Interviewer: The target is a Rha family transcriptional regulator from Campylobacter sp., possibly a single domain of it: MSKFIVEYDGTPSVSHTIIAQNTDNEVSSVKRLIDNHLSDFEEFGVLGFEIVKPLNTELGGRPSKIYYLNKPQATLLLA
The starting nanobody, numbered sequentially along its chain, is: DVQLVESGGGSVQAGGSLRLSCAASGKTDSLYLLGWFRQAPGKEREGVAAGTTISGRTYYADSVKGRFTVSLDNAENTVYLQMNSLKPEDTALYYCAANQRGSRNVLAPKNYDYWGQGTQVTVSS

Here is the predicted structure of the unmutated complex.
């Protein structure tokens, strides 16, 4: 069983953070690529993502988005 | 916080049409999913139609495909449900719903965090 694949809303998925780690890329760079091409990723299904609040919101930290990509969406990101 | 207000419900004869509106207010910038759900007496709430704010893709329950159209007006933070060729089986309390997170099952009520109070649609034979 791959330790990188998780179930997200019933679909095998991989987070963009794991993809960044395993391709030796910055997480912010991978997220920006997804953010700039959202409609292309939606062609392969509704986007999976969660909003994660920063621990110290009193200091003005912004919520972050973690994308969970299905197989065709992950393939698009890696191409 | 997000607030949703439905309007446009009413009574029509079978074969008629109605258009529902849902105005969203509050922190609407982060909404990803907007959808319509319905609940008839004694039945579970079920998904009717939904759309995404990114590409405007729409999704429909099989029972309403070809008769209902969901549309989103992001500039006015409003979602519409055009209901044509109405049947007595469409009688229900119709709810607008919204969500900030992504979900692959857009017609499942458990995936929506914000809900309106509902507007009644009654279709007589």
């Amino acid at each position: 069983m791959s330790k990188f694949i998780v179930e997200y809303d019933g679909t095998p998925s991989v987070s963009h953070t794991i993809i960044a780690q395993n391709t030796d890329n910055e997480v912010s760079s991978v997220k920006r690529l997804i953010d700039n091409h959202l409609s292309d990723f939606e062609e392969f299904g509704v986007l999976g993502f969660e909003i994660v609040k920063p621990l110290n919101t009193e200091l003005g930290g912004r919520p972050s988005k973690i994308y969970y990509l299905n197989k065709p969406q992950a393939t698009l990101l890696l191409a | 916080d997000v607030q949703l207000v439905e309007s446009g419900g009413g009574s029509v004869q079978a074969g008629g049409s109605l258009r529902l509106s849902c105005a969203a207010s509050g922190k609407t910038d982060s909404l990803y999913l907007l959808g319509w759900f319905r609940q008839a007496p004694g039945k579970e709430r079920e998904g009717v139609a939904a759309g995404t704010t990114i590409s405007g893709r729409t999704y429909y329950a099989d029972s309403v495909k070809g008769r209902f159209t969901v549309s989103l007006d992001n500039a006015e933070n409003t979602v519409y449900l055009q209901m044509n060729s109405l049947k007595p089986e469409d009688t229900a309390l119709y709810y607008c719903a919204a969500n900030q997170r992504g979900s692959r099952n857009v017609l499942a009520p458990k995936n929506y965090d914000y809900w309106g109070q509902g507007t009644q649609v009654t279709v007589s034979s």

Designer: Every structure and outcome here is computed, not measured.

Interviewer: The first candidate carries S103P, in the binder's CDR3. How does it fare?

Designer: It ranks about level with the starting design, which remains the parent. Neither is placed reliably on the target, so there are no contacts to compare.

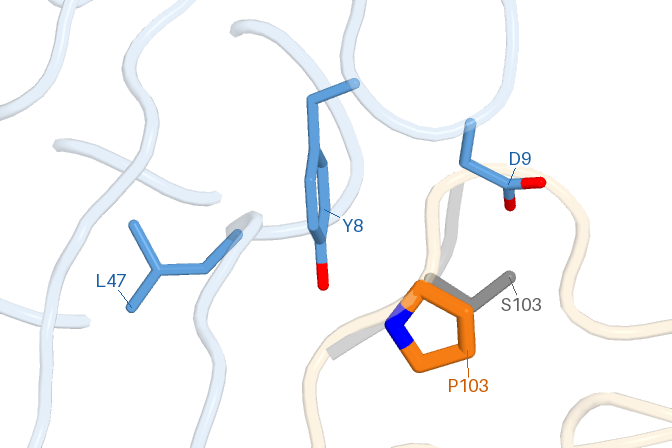
S103P near target Y8, D9 and L47, with the old side chain gray, the new one orange and target residues blue. Each close-up shows one of several predicted models, with close polar atoms joined by dashes; the discussion ignores those that don't recur across predictions.

Interviewer: What about T52D, in CDR2?

Designer: That ranks lower. It adds a negative charge, but with placement still uncertain, no contact explains the drop.

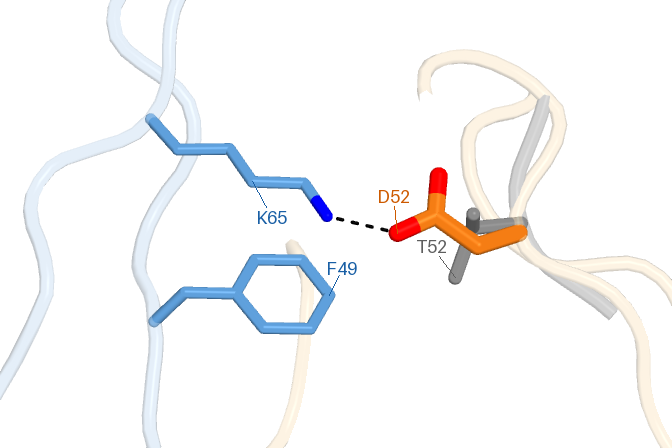
T52D with target F49 and K65, the old binder superimposed on the new pose.

Interviewer: And Q100K, S103W and R104F together, in CDR3?

Designer: This candidate ranks higher and becomes the parent. A credible complex now appears. Binder F104 rests against target Y8, D9, T11, V46 and G48, and its backbone hydrogen-bonds to D9. Binder W103 lies against target Y8 and D9, while K100 only grazes target F49. The aromatic rings plausibly supply surface to bury, though no single substitution can take the credit.

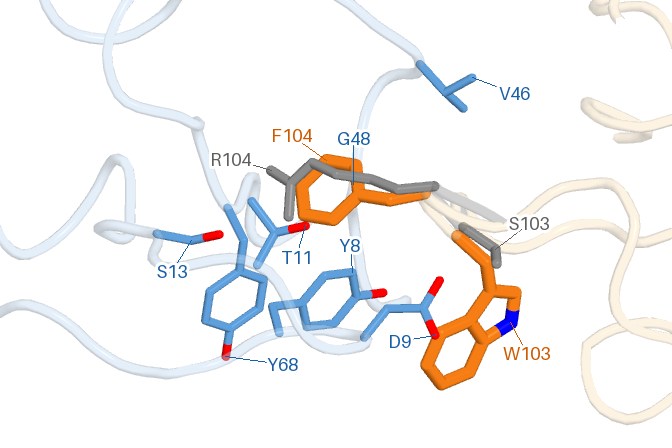
R104F and S103W with target Y8, D9, T11, V46 and G48.

Interviewer: What does Y32H do in CDR1?

Designer: It ranks far lower, and the binding mode becomes uncertain. The parent's tyrosine lies against target E42, V46, L47 and F49, hydrogen-bonding to E42 and the L47 backbone. Histidine is shorter and probably cannot reach the same partners.

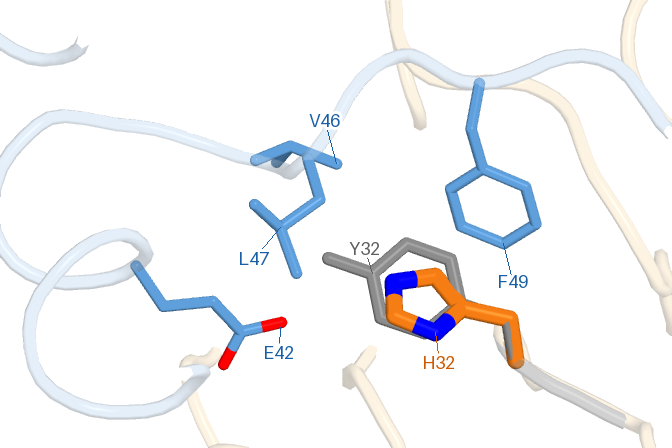
Y32H overlaid on the parent's pose, with target E42, V46, L47 and F49.

Interviewer: Suppose CDR3 takes R101K and F104R.

Designer: The pair ranks lower. Binder R101 forms a salt bridge with target E50, whereas lysine merely brushes F49. Arginine at 104 keeps the backbone bond to target D9 and the T11 contact, adding hydrogen bonds to S13 and the backbones of Y8 and Y68, but it gives up packing against Y8, D9, V46 and G48. Either loss could be responsible.

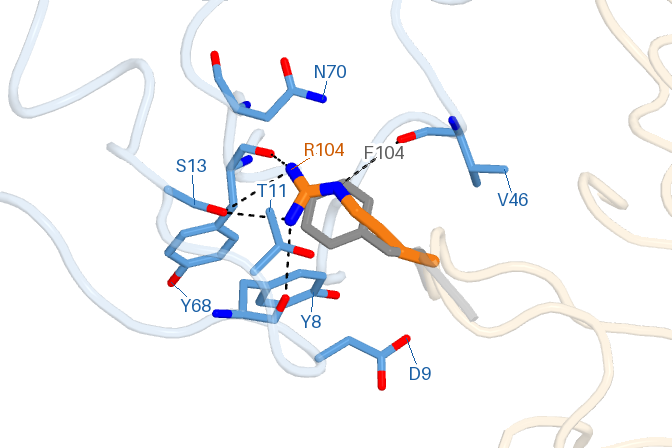
F104R with target Y8, D9, T11, S13, V46 and Y68.

Interviewer: How about Y32F?

Designer: It ranks far below the parent, with no dependable placement. Phenylalanine keeps the ring and lacks only the hydroxyl, which suggests that the hydrogen bonds to target E42 and L47 matter greatly.

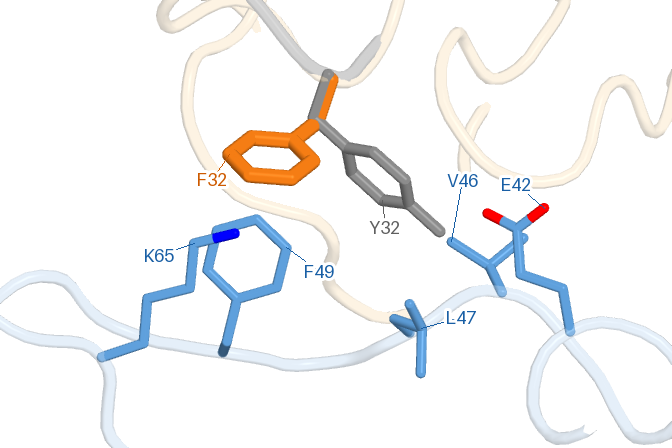
Y32F overlaid on the parent's pose, with target E42, V46, L47 and F49.

Interviewer: And Y32N?

Designer: Again far lower, and no trustworthy complex emerges. Asparagine can hydrogen-bond, but it likely falls short of tyrosine's partners and covers little of target V46 and F49.

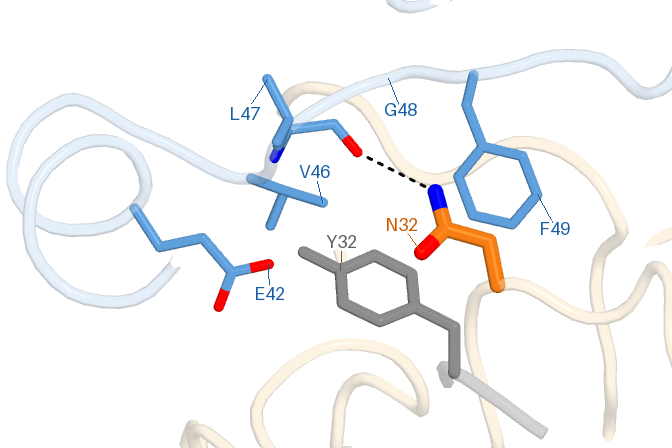
Y32N with target E42, V46, L47 and F49.

Interviewer: Where does Y32L land?

Designer: Far lower too, with the pose unresolved. Leucine offers the target a hydrophobic surface but no side-chain hydrogen bonds. This position seems to need both ring and hydroxyl.

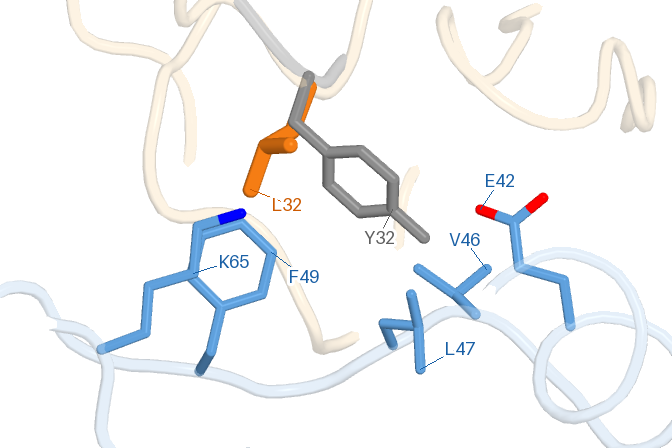
Y32L overlaid on the parent's pose, with target E42, V46, L47 and F49.

Interviewer: What happens with I54V in CDR2 and N99T in CDR3?

Designer: The candidate ranks far higher and is the new parent. Valine touches the target's helical L38 and E42, just as isoleucine does, and neither residue at binder position 99 holds a lasting target contact. Binder S55 also stops packing against target E42. The contacts don't explain the gain or show which substitution drives it.

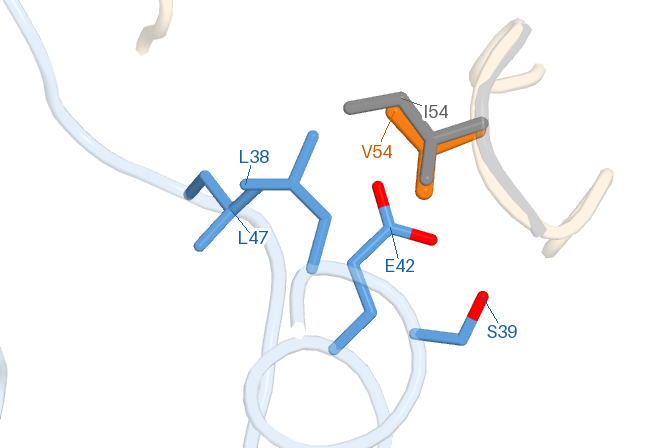
I54V with target L38, S39, E42 and L47.

Interviewer: Does G56E, in CDR2, change anything?

Designer: The ranking is essentially unchanged, so the parent stays. Glycine just skims target E42, and glutamate makes no consistent contact. Binder T52 gains packing against target V46, while binder S55 loses its backbone bond to E42, perhaps an even trade.

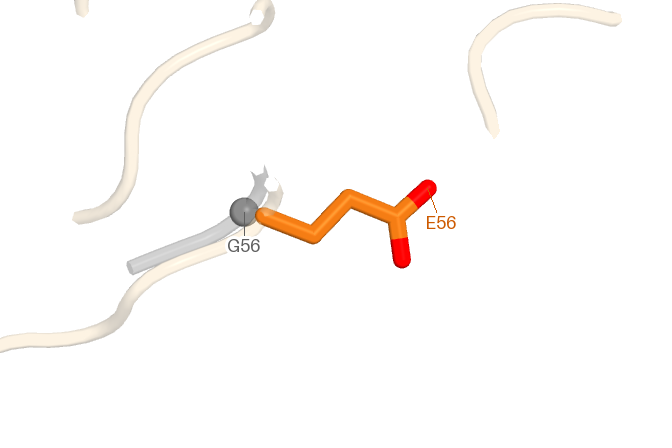
G56E, with no target residue close enough to draw.

Interviewer: How do Y32G and the CDR2 substitution R57K do together?

Designer: They rank far lower, leaving the placement in doubt. Glycine removes the whole tyrosine side chain. The parent's R57 lies against target E42 and E43, with a hydrogen bond to the E42 backbone and a salt bridge to E43. Given the other results at 32, losing tyrosine could suffice, so lysine's effect is unknown.

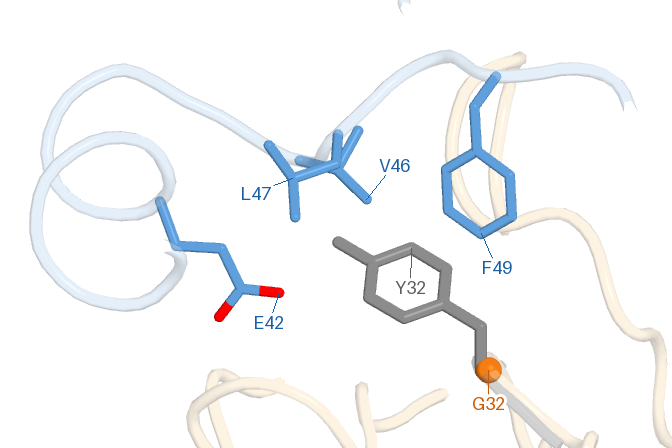
Y32G overlaid on the parent's pose, with target E42, V46, L47 and F49.

Interviewer: Take V54A and Y59V in CDR2, with G102D in CDR3.

Designer: That combination ranks far lower and has no convincing pose. In the parent, V54 meets target L38 and E42, and Y59 lightly touches G45 and V46. Binder G102 hydrogen-bonds through its backbone to target Y8 and to the backbone of F49, on a strand. Aspartate might crowd that close approach, but the two shortened side chains could also contribute.

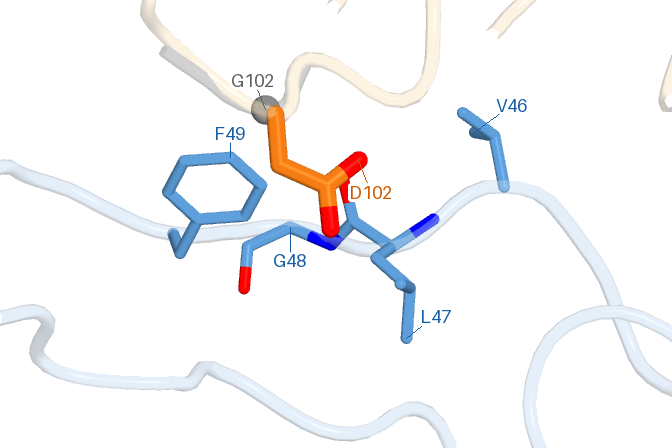
G102D overlaid on the parent's pose, with target V46, L47, G48 and F49.

Interviewer: What of Y32K, S55R and F104V, one in each CDR?

Designer: This also ranks far lower, without a reliable complex. It replaces the tyrosine, the small serine that bonds to target E42 through backbone and side chain, and the ring lying against target Y8, T11, V46 and G48. The blame cannot be divided, but adding positive charge near the target's glutamates apparently doesn't compensate.

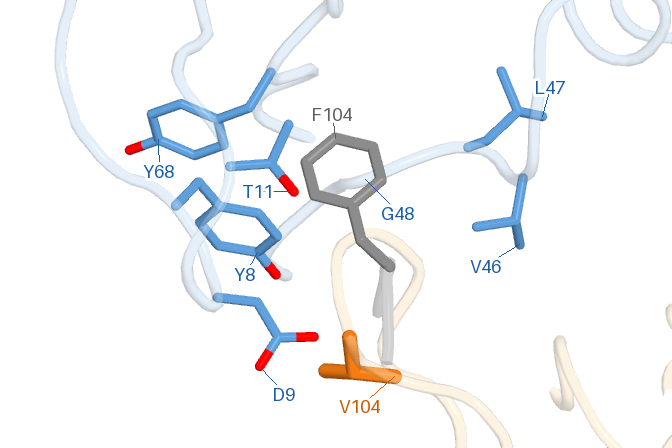
F104V overlaid on the parent's pose, with target Y8, T11, V46 and G48.

Interviewer: And A108P, in CDR3?

Designer: It ranks higher and takes over as parent. Neither alanine nor proline stays in contact with the target. Elsewhere, binder R101 gains a hydrogen bond to target Y8 and packing against E50, and binder F104 reaches target L47, although binder N111 loses its bond to D9. Proline restricts the backbone, so it may hold the loop in a favorable shape.

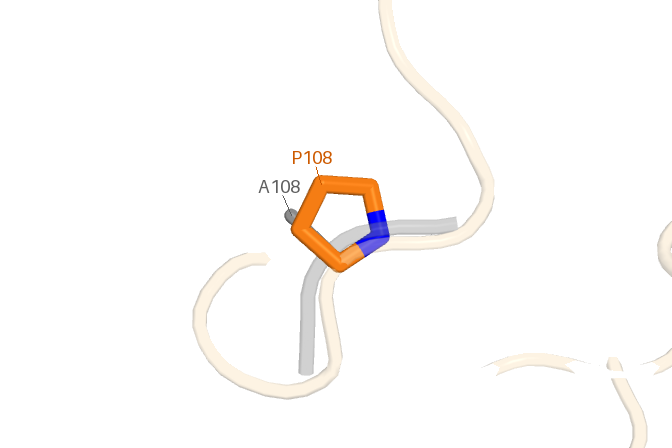
A108P, with no target residue near enough to show.

Interviewer: How do T52H and S55Q fare in CDR2?

Designer: Together they rank far lower, and the pose is no longer dependable. The parent's T52 and S55 both hydrogen-bond to target E42. Their replacements are polar but larger, and one or both may not fit around that glutamate.

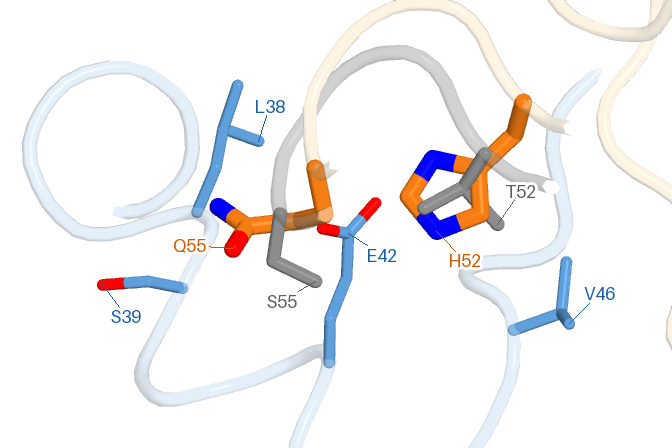
S55Q and T52H with target L38, S39, E42 and V46.

Interviewer: What is the result of F104W?

Designer: It ranks far lower. Tryptophan keeps the backbone bond to target D9 and the contacts with T11, V46 and G48. It adds S13, Y68, L69, N70 and a hydrogen bond to the V46 backbone, but no longer packs against Y8, D9 or L47. The bigger ring seems to sit differently, and its new contacts don't make up for that.

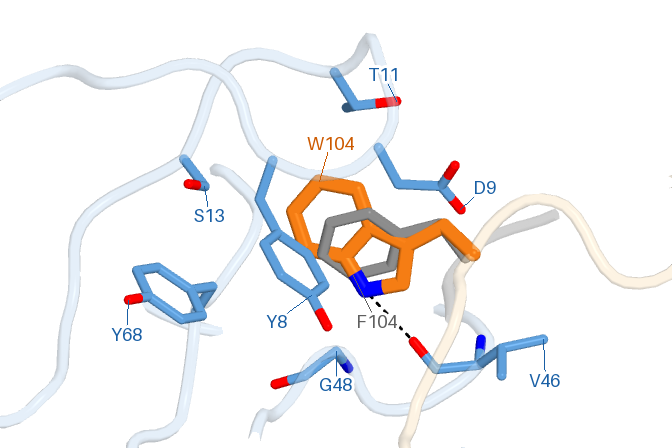
F104W with target Y8, D9, T11, S13, V46, G48 and Y68.

Interviewer: And G102V?

Designer: Far lower in rank, with no secure placement. Glycine's backbone bonds to target Y8 and F49 probably need a close approach or a conformation that valine hinders. That would fit the aspartate candidate too.

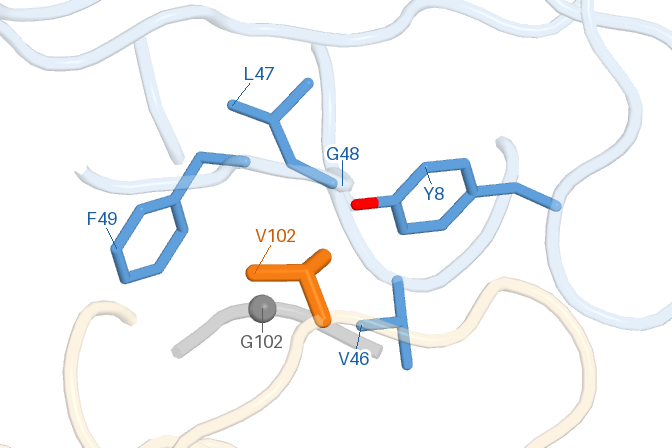
G102V with target Y8, V46, L47, G48 and F49.

Interviewer: Which design comes out on top?

Designer: The one carrying I54V, N99T, Q100K, S103W, R104F and A108P. It ranks far higher than the start, with a confidently predicted interface: DVQLVESGGGSVQAGGSLRLSCAASGKTDSLYLLGWFRQAPGKEREGVAAGTTVSGRTYYADSVKGRFTVSLDNAENTVYLQMNSLKPEDTALYYCAATKRGWFNVLPPKNYDYWGQGTQVTVSS

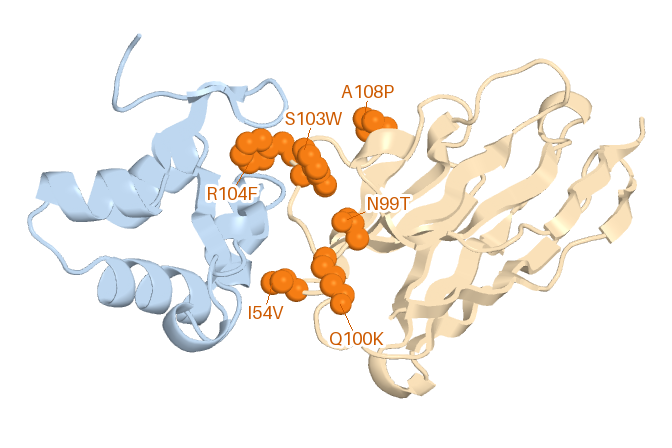
The final complex, with the target pale blue, the binder pale orange and side chains changed from the start as orange spheres.

Interviewer: So what does this target want from a binder?

Designer: The predictions favor tyrosine at binder position 32, covering target V46, L47 and F49 while bonding to E42 and the L47 backbone. In CDR2, they favor small hydroxyl side chains at 52 and 55 around target E42, with V54 against L38 and S39 and R57 beside E43, though these are only varied in combinations.

In CDR3, they favor glycine at 102 against target F49 and phenylalanine at 104 between Y8, T11 and the V46 to G48 stretch. Around these, binder R101 pairs with target E50, W103 and N105 engage D9, and V106 meets V46. Proline at 108 and the V54 and T99 pair help without making new kinds of contact themselves.

The changes to avoid are replacing Y32, adding a side chain at 102, enlarging 104 to tryptophan and, less certainly, putting bulk at 52 and 55.